# A minibinder for a DUF3168 protein from Paenibacillus

The binder covered a face of β-strands on the target, a DUF3168 domain-containing protein from Paenibacillus, along with the loops at its edges. The strands offered a mix of charged, polar and hydrophobic side chains, and one loop displayed a valine and a proline.

Target sequence: MFIDLKTDIRQALLNNAALFSLLEGPHVYPLVSPDASLKTYITFQEITNFDNNFASDKALSSEIHFHFDIWTPYNTGPIATEVDRTMEEQKFFRASAQDGYDSTSQSFRKILRYKTIKLGG

Starting binder, 76 residues: NEELPEIEELFERFRRRKFPPDETYEEYVEEAERFVERIQRRMREAGASEEEEFRVGRKVQEVAREQYHRQVRANQ

Computed backbone of the complex, before any changes:
């Protein structure tokens, strides 16, 4: 039986007081914001590249990836810094970061990808 | 590389999903996440690259935003 990592990661982000202050509230949501009027918020997806069945010659380990989208009309940098801090504490490392601009919402978007390897599978 | 037609069919089914009027945000997210898990399992079985998984994840977010926004507007 596995632990619901999405819940743990969301709570860890919400417990980061600096991040909470930058977002001006608990604005970390799975997939989509419940409130279309929010300007600054984070959405996330858990990417499960492995299950408990091994179909390859790889070692007995599991990879779990998280993708975060930071949305803001302001500066994504301070928010990304606090996401990095929290994810490092959770034993993830950042695999990539991509900047973007969404003309429809007139917002900057920063996409962060994190990975972890869970030993013992 | 034939996973793209199957993935597109899954997206079409998800896009055509009709919301129950009382569905909560949390219930929507649970259903959407099951769809995401199904998509990603199919991509892994087909040997999709991490770049392709990333691209599909972006499309999932776009579809979810449009779908949920349509539902919120319809309930107003």
């Amino acid at each position: 039986m596995f632990i619901d990592l999405k819940t743990d990661i969301r709570q860890a982000l919400l417990n980061n007081a600096a991040l909470f202050s930058l977002l001006e509230g608990p604005h970390v949501y799975p997939l989509v914001s419940p409130d279309a009027s929010l300007k600054t918020y984070i959405t996330f997806q858990e990417i499960t590249n492995f299950d408990n069945n091994f179909a390859s010659d790889k070692a007995l380990s599991s990879e779990i990836h998280f993708h975060f989208d930071i949305w803001t009309p302001y500066n994504t940098g301070p928010i990304a810094t606090e996401v990095d801090r929290t994810m490092e504490e959770q034993k993830f490392f950042r695999a990539s970061a991509q900047d973007g601009y969404d003309s429809t919402s007139q917002s900057f978007r920063k996409i962060l990808r994190y990975k972890t390897i869970k030993l013992g599978g | 590389n034939e996973e793209l037609p199957e993935i597109e069919e899954l997206f079409e089914r998800f896009r055509r999903r009709k919301f129950p009027p009382d569905e909560t945000y949390e219930e929507y997210v649970e259903e959407a996440e099951r769809f995401v898990e199904r998509i990603q399992r199919r991509m892994r079985e087909a040997g999709a690259s991490e770049e392709e998984e990333f691209r599909v994840g972006r499309k999932v977010q776009e579809v979810a935003r449009e779908q949920y926004h349509r539902q919120v507007r319809a309930n107003q």

The binder's second and third helices made the contacts, reaching from target P30–P34 across the sheet to target R113 and K115. The structures and outcomes here are a model's presumably reasonable guesses, not measurements. Each trial started from the incumbent, the best design so far, and its substitutions were kept only if they improved on it.

## Trial 1: R65→Y

Binder R65, in helix 3, lay against target W71. My read on R65→Y was a probable loss in predicted affinity. The tyrosine only grazed target V32, T104 and S105, and binder E50 lost its salt bridge to target R113. The rigid ring presumably could not follow arginine's path along the tryptophan.

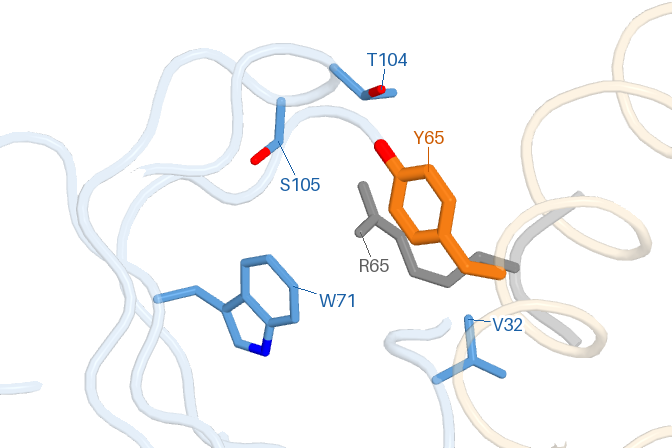
Binder R65→Y, with the old side chain gray, the new one orange, and target V32, W71, T104 and S105 blue. The close-ups each come from a single predicted structure, whose polar contacts are dashed; only those that persist from model to model count as bonds in the text.

## Trial 2: R41→G

Binder R41, in helix 2, just brushed target D51. The takeaway for R41→G was that predicted binding held steady. Glycine made no lasting contact, and the arginine had apparently contributed little.

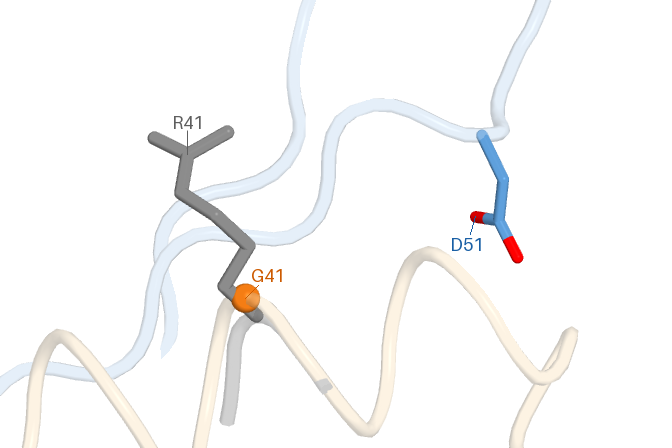
Binder R41→G beside target D51.

## Trial 3: E50→Q

Binder E50, in helix 3, rested on target H65 and formed salt bridges with target R113 and K115, near the like charge of target E63. The variant was predicted to associate less readily than the incumbent. Glutamine hydrogen-bonded to target E63 and H65 but gave up the salt bridges, possibly a poor trade, although contacts alone could not establish the cause.

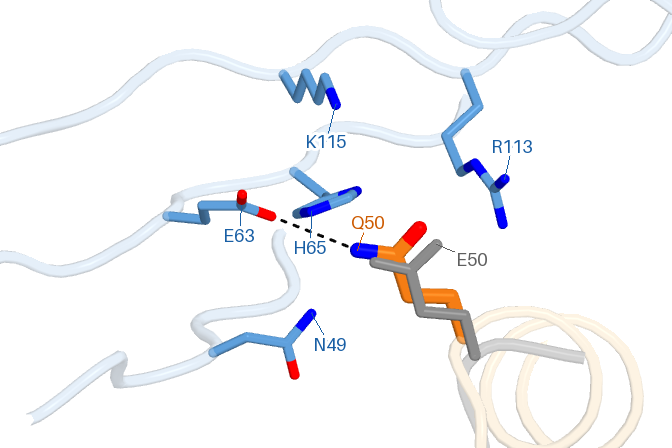
Binder E50→Q among target E63, H65, R113 and K115.

## Trial 4: A64→R

Binder A64, in helix 3, scarcely reached target V32. I read A64→R as a probable loss in computed affinity. Arginine settled against that valine, but binder Y25 lost its hydrogen bond to the target P30 backbone, and binder E50 its bridge to target K115. Accommodating the long side chain may have shifted the binder.

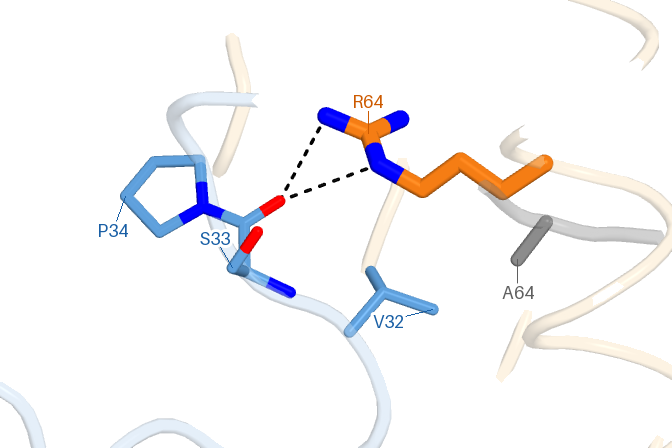
Binder A64→R near target V32, S33 and P34, with the old binder laid onto the new pose.

## Trial 5: Y25→F + E33→D + R58→E

In helix 2, binder Y25 hydrogen-bonded to the backbone of target P30 and V32, and binder E33 touched target K6 and L31. In helix 3, binder R58 sat near the like-charged target R109. The takeaway was that predicted binding deteriorated sharply. Phenylalanine kept the ring packing without the hydrogen bonds, aspartate paired with target K6, and glutamate met target H67. Binder G57 also lost its backbone bond to target Q45. The missing hydroxyl was a plausible culprit, though not tested alone.

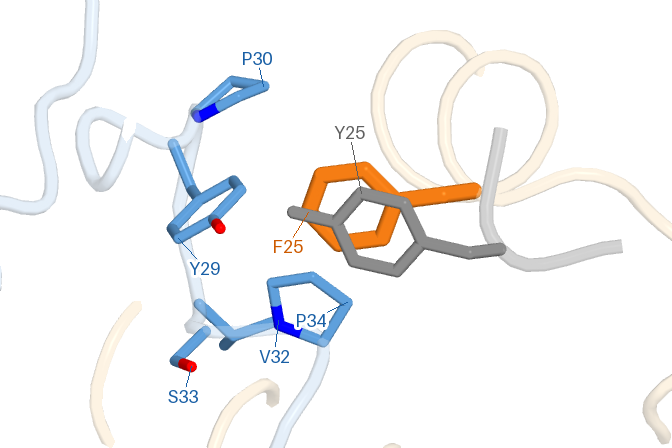
Binder Y25→F against target Y29, P30, V32, S33 and P34.

## Trial 6: F54→P

Binder F54, in helix 3, spread over target H67, Q98, I111 and R113. The proline variant was predicted to associate about as readily as the incumbent. Proline retained only target R113, while binder E53 gained a hydrogen bond to target H65 and binder Q61 reached target W71. Those gains may have offset the lost ring.

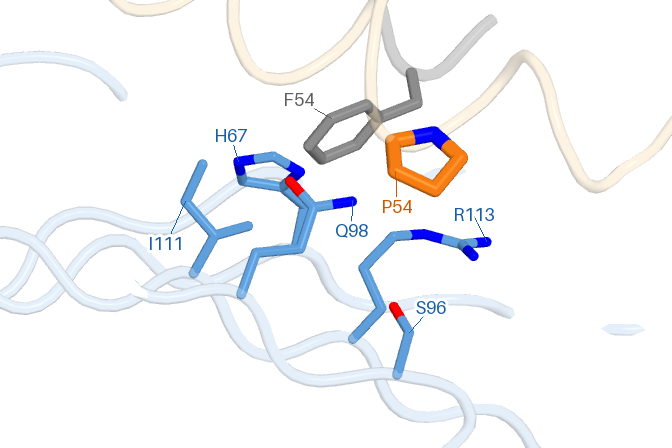
Binder F54→P over target H67, Q98, I111 and R113.

## Trial 7: Y68→D

Binder Y68, in helix 3, covered target V32 and P34. My read was a large loss in predicted affinity. The variant could not be placed reliably on the target. Most likely a short, charged side chain was a poor cover for this hydrophobic patch.

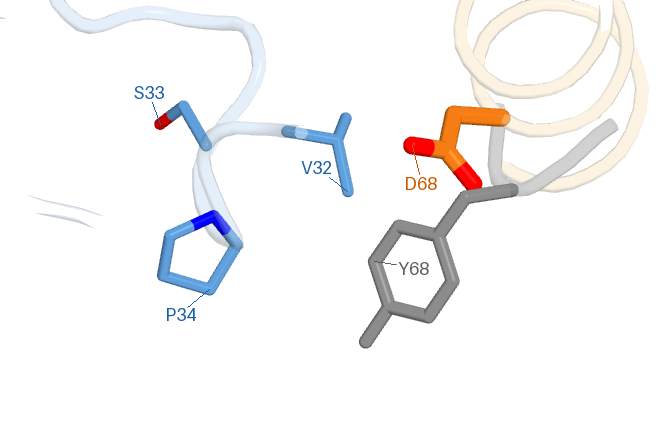
Binder Y68→D near target V32, S33 and P34, with the variant laid onto the earlier design's pose.

## Trial 8: E33→W

Binder E33 leaned on target K6 and L31. The takeaway for E33→W was essentially unchanged binding in the model. Tryptophan lay against target L31 and E46, and binder E53 gained a salt bridge to target R113. The site seemed to have room for bulk without rewarding it.

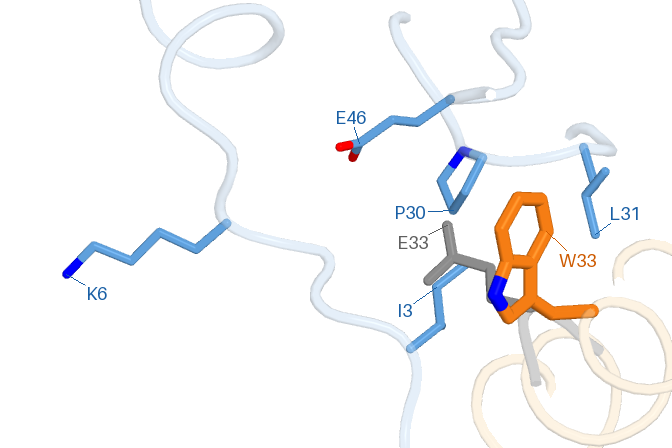
Binder E33→W beside target K6, L31 and E46.

## Trial 9: E50→K

This substitution reversed the charge of binder E50, the partner of target R113 and K115. The variant was expected to associate about as readily as the incumbent. Lysine kept only the packing with target H65, while binder F54 picked up target I47 and H65, and binder Q61 hydrogen-bonded to target D69. The salt bridges thus looked dispensable, so their loss alone did not explain E50→Q.

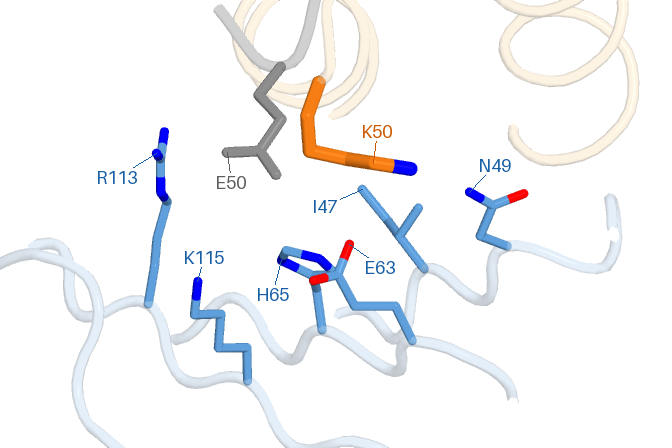
Binder E50→K among target E63, H65, R113 and K115.

## Trial 10: E62→D

Binder E62, in helix 3, had no consistent partner on the target. My read on E62→D was a probable gain in predicted affinity, and the variant became the incumbent. Aspartate formed a salt bridge with target R109, although binder E50 lost its own to target R113. The shorter side chain presumably held its charge in a better place, with less flexibility to give up.

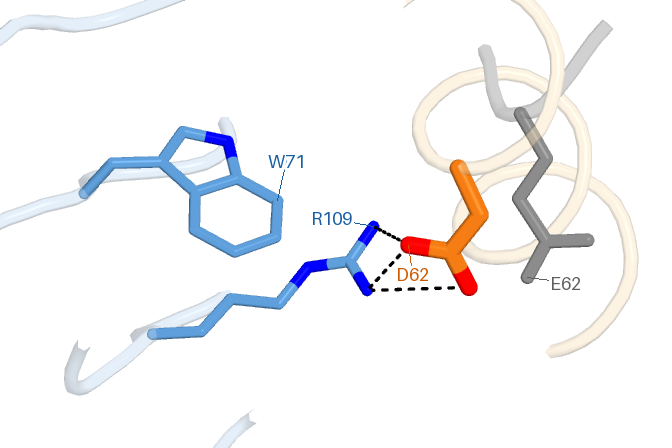
Binder E62→D near target W71 and R109.

## Trial 11: V29→Y + E50→S + F54→A

Binder V29, in helix 2, touched target P30; binder E50 paired with target K115; and binder F54 covered target S96, Q98, I111 and R113. The takeaway was a steep deterioration in predicted binding. Tyrosine contacted target P30 and L31, while alanine kept only target R113 and serine hardly reached it. Either crowding at binder position 29 or thinner coverage of the sheet could have been responsible.

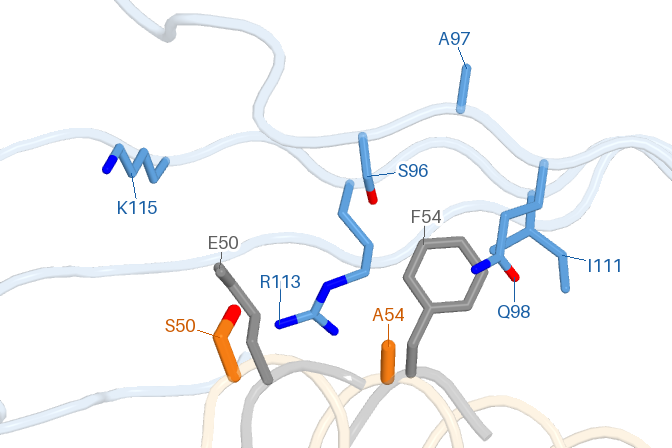
Binder F54→A + E50→S over target S96, Q98, I111, R113 and K115.

## Trial 12: V29→W

Here binder V29, seated on target P30, was changed alone. The variant was predicted to associate far less readily than the incumbent. No dependable bound arrangement emerged. I suspected there was too little room for a large ring, which would also fit the tyrosine in trial 11.

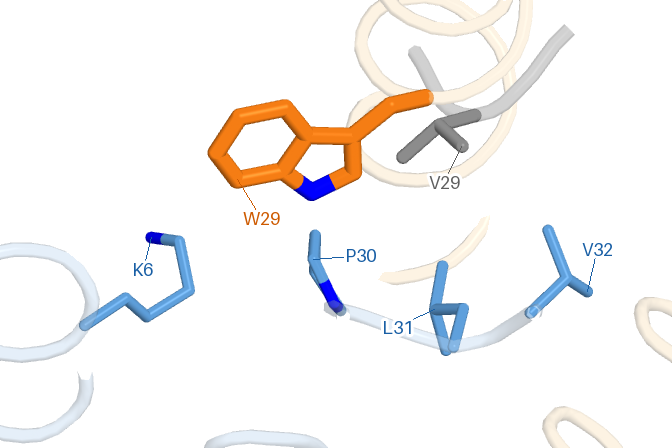
Binder V29→W with target K6, P30, L31 and V32.

## Trial 13: Q61→V

Binder Q61, in helix 3, hydrogen-bonded to target T43 and the target L31 backbone, and touched target D69. I read Q61→V as a probable gain in modelled affinity, and it joined E62→D in the incumbent. Valine kept only the contact with target D69, and binder R65 lost a hydrogen bond to target Y41. The contacts did not explain the gain, though a compact nonpolar group may cost less to bury than an amide.

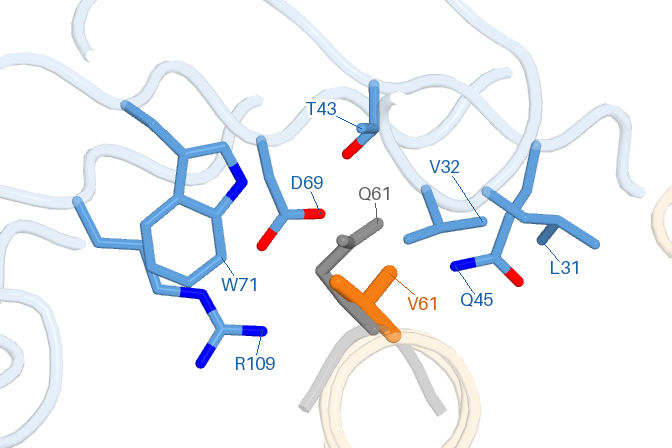
Binder Q61→V among target L31, T43, D69 and W71.

## Trial 14: R44→W

Binder R44, in helix 2, now only skimmed target T48, N49 and N52. The takeaway was that computed binding held steady. Tryptophan lay against target F50 and D51, and binder R41 also reached target F50. This loop was perhaps too exposed for extra packing to matter.

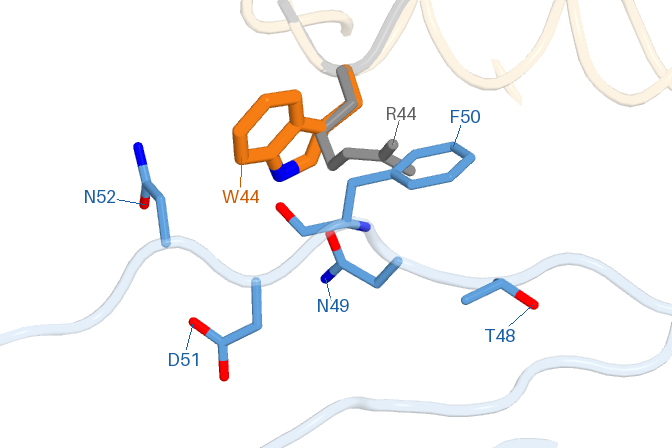
Binder R44→W along target T48, N49, F50, D51 and N52.

## Trial 15: G57→A + A64→V + V72→L

Along helix 3, binder G57 made a backbone hydrogen bond to target Q45, binder A64 grazed target L31 and V32, and binder V72 had no stable contact. The variant was predicted to associate more readily than the incumbent, and all three substitutions were carried forward.

Alanine kept the backbone bond and added target H67, valine fitted against target V32, and leucine reached target D35 and A36. Binder R65 gained hydrogen bonds to target Y41 and S105 and a salt bridge to target D102. Modest enlargements probably filled gaps, and alanine may have steadied the helix, but the credit belonged to the set.

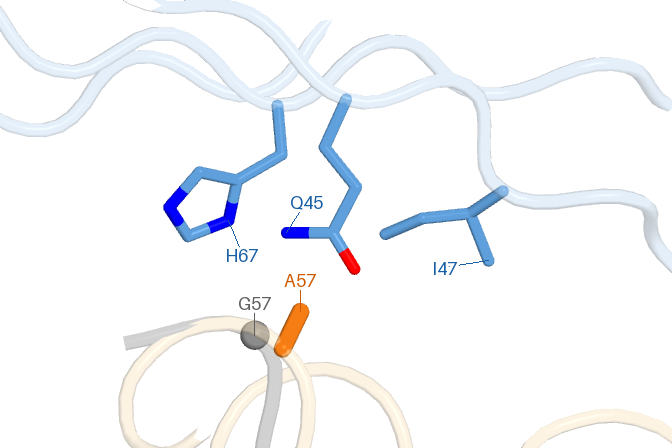
Binder G57→A beside target Q45, I47 and H67.

## Trial 16: R58→E

Binder R58 hydrogen-bonded to target Q98 and lay on target I111, close to the positive target R109. My read was probably no real difference in predicted affinity. Glutamate kept target I111, but binder E53 lost its bridge to target R113 and binder F54 lost some packing. Relief of repulsion may have balanced those losses.

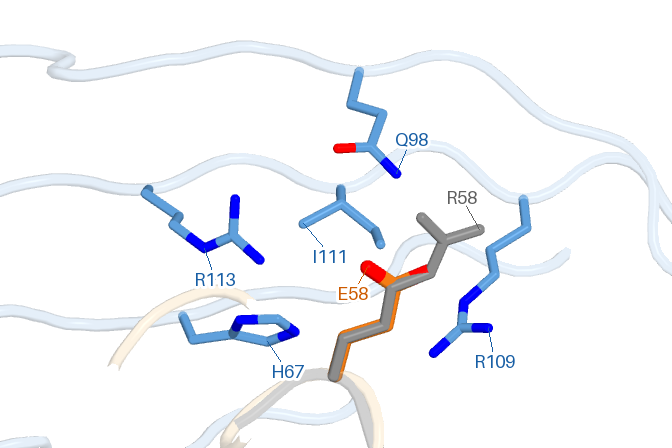
Binder R58→E among target Q98, R109, I111 and R113.

## Trial 17: E53→I + R58→G + H69→Q

In helix 3, binder E53 touched target I47 and paired with target R113, while binder R58 contacted target Q98 and I111. Binder H69 lay against target V32 and A36 and hydrogen-bonded to target S33. The takeaway was that predicted binding deteriorated. Isoleucine and glycine made only glancing contacts, and glutamine none that lasted. Lost loop contacts or a helix loosened by glycine could each have contributed.

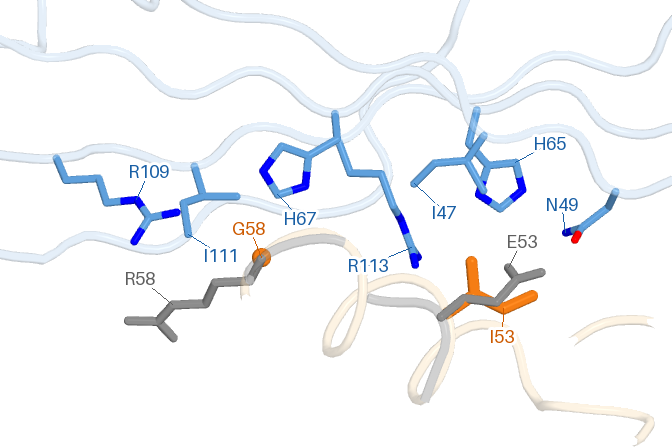
Binder E53→I + R58→G over target I47, H67, R109, I111 and R113.

## Trial 18: V36→A + E53→I + D62→N

Binder V36, in helix 2, rested on target L31, while binder E53 and D62 bridged to target R113 and R109, respectively. The variant was predicted to associate about as readily as the incumbent. Alanine brushed target Q45, isoleucine found target F50, and asparagine held target R109 through a hydrogen bond, perhaps standing in for the salt bridge. The tolerance of E53→I here pointed tentatively to the other two substitutions in trial 17.

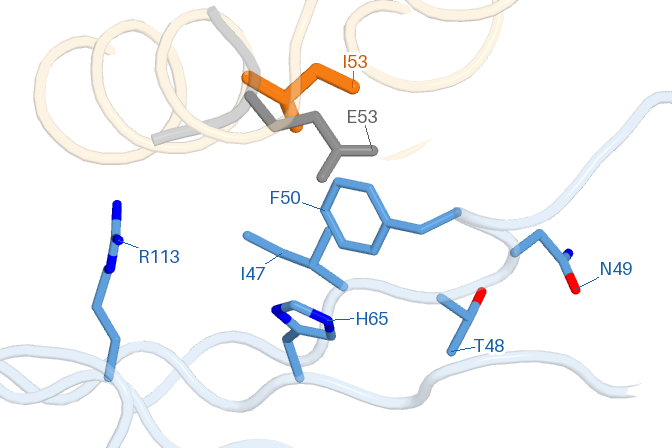
Binder E53→I near target I47, F50, H65 and R113.

## Trial 19: R44→I

Binder R44 was in marginal contact with target T48 and D51. I read R44→I as probably making no real difference to computed affinity. Isoleucine met target F50, while binder A57 and L72 slipped off target H67 and A36, respectively. As with tryptophan, packing at this edge seemed to buy little.

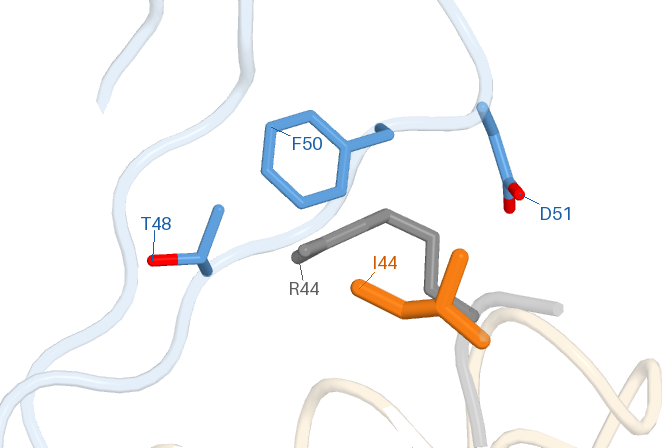
Binder R44→I beside target T48, F50 and D51.

## The final design

The best design came from trial 15 and carried G57→A + Q61→V + E62→D + A64→V + V72→L. It was predicted to bind far better than the starting design, with a confidently modelled interface.

Final sequence: NEELPEIEELFERFRRRKFPPDETYEEYVEEAERFVERIQRRMREAGASEEEEFRVARKVVDVVREQYHRQLRANQ

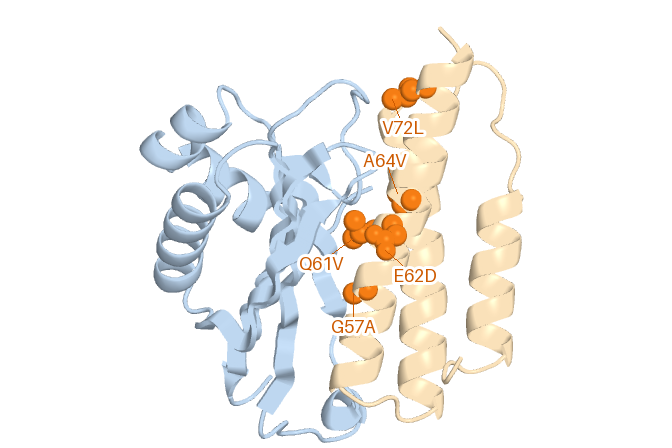
The whole final complex, with the target pale blue, the binder pale orange, and side chains that differ from the start as orange spheres.

## What this target wants from a binder

The predictions favored a close hydrophobic fit around target P30, V32 and P34. On the binder, that meant an aromatic ring at 68, a small side chain such as valine at 29, and probably tyrosine at 25, whose hydroxyl could bond to the target backbone. Binder H69 may have helped to hold the same loop.

Along binder helix 3, they favored valine at 61 and, as a group, alanine at 57, valine at 64 and leucine at 72. They also preferred aspartate at 62, facing target R109, though asparagine was tolerated in one combination, and arginine at 65, lying on target W71 within reach of target D102. Binder positions 33, 41, 44, 54 and 58 each accepted a single substitution without benefit, and position 50 tolerated lysine but not glutamine.

The changes to avoid, on these predictions, were large rings at binder position 29, arginine at 64, tyrosine at 65 and a short acid at 68.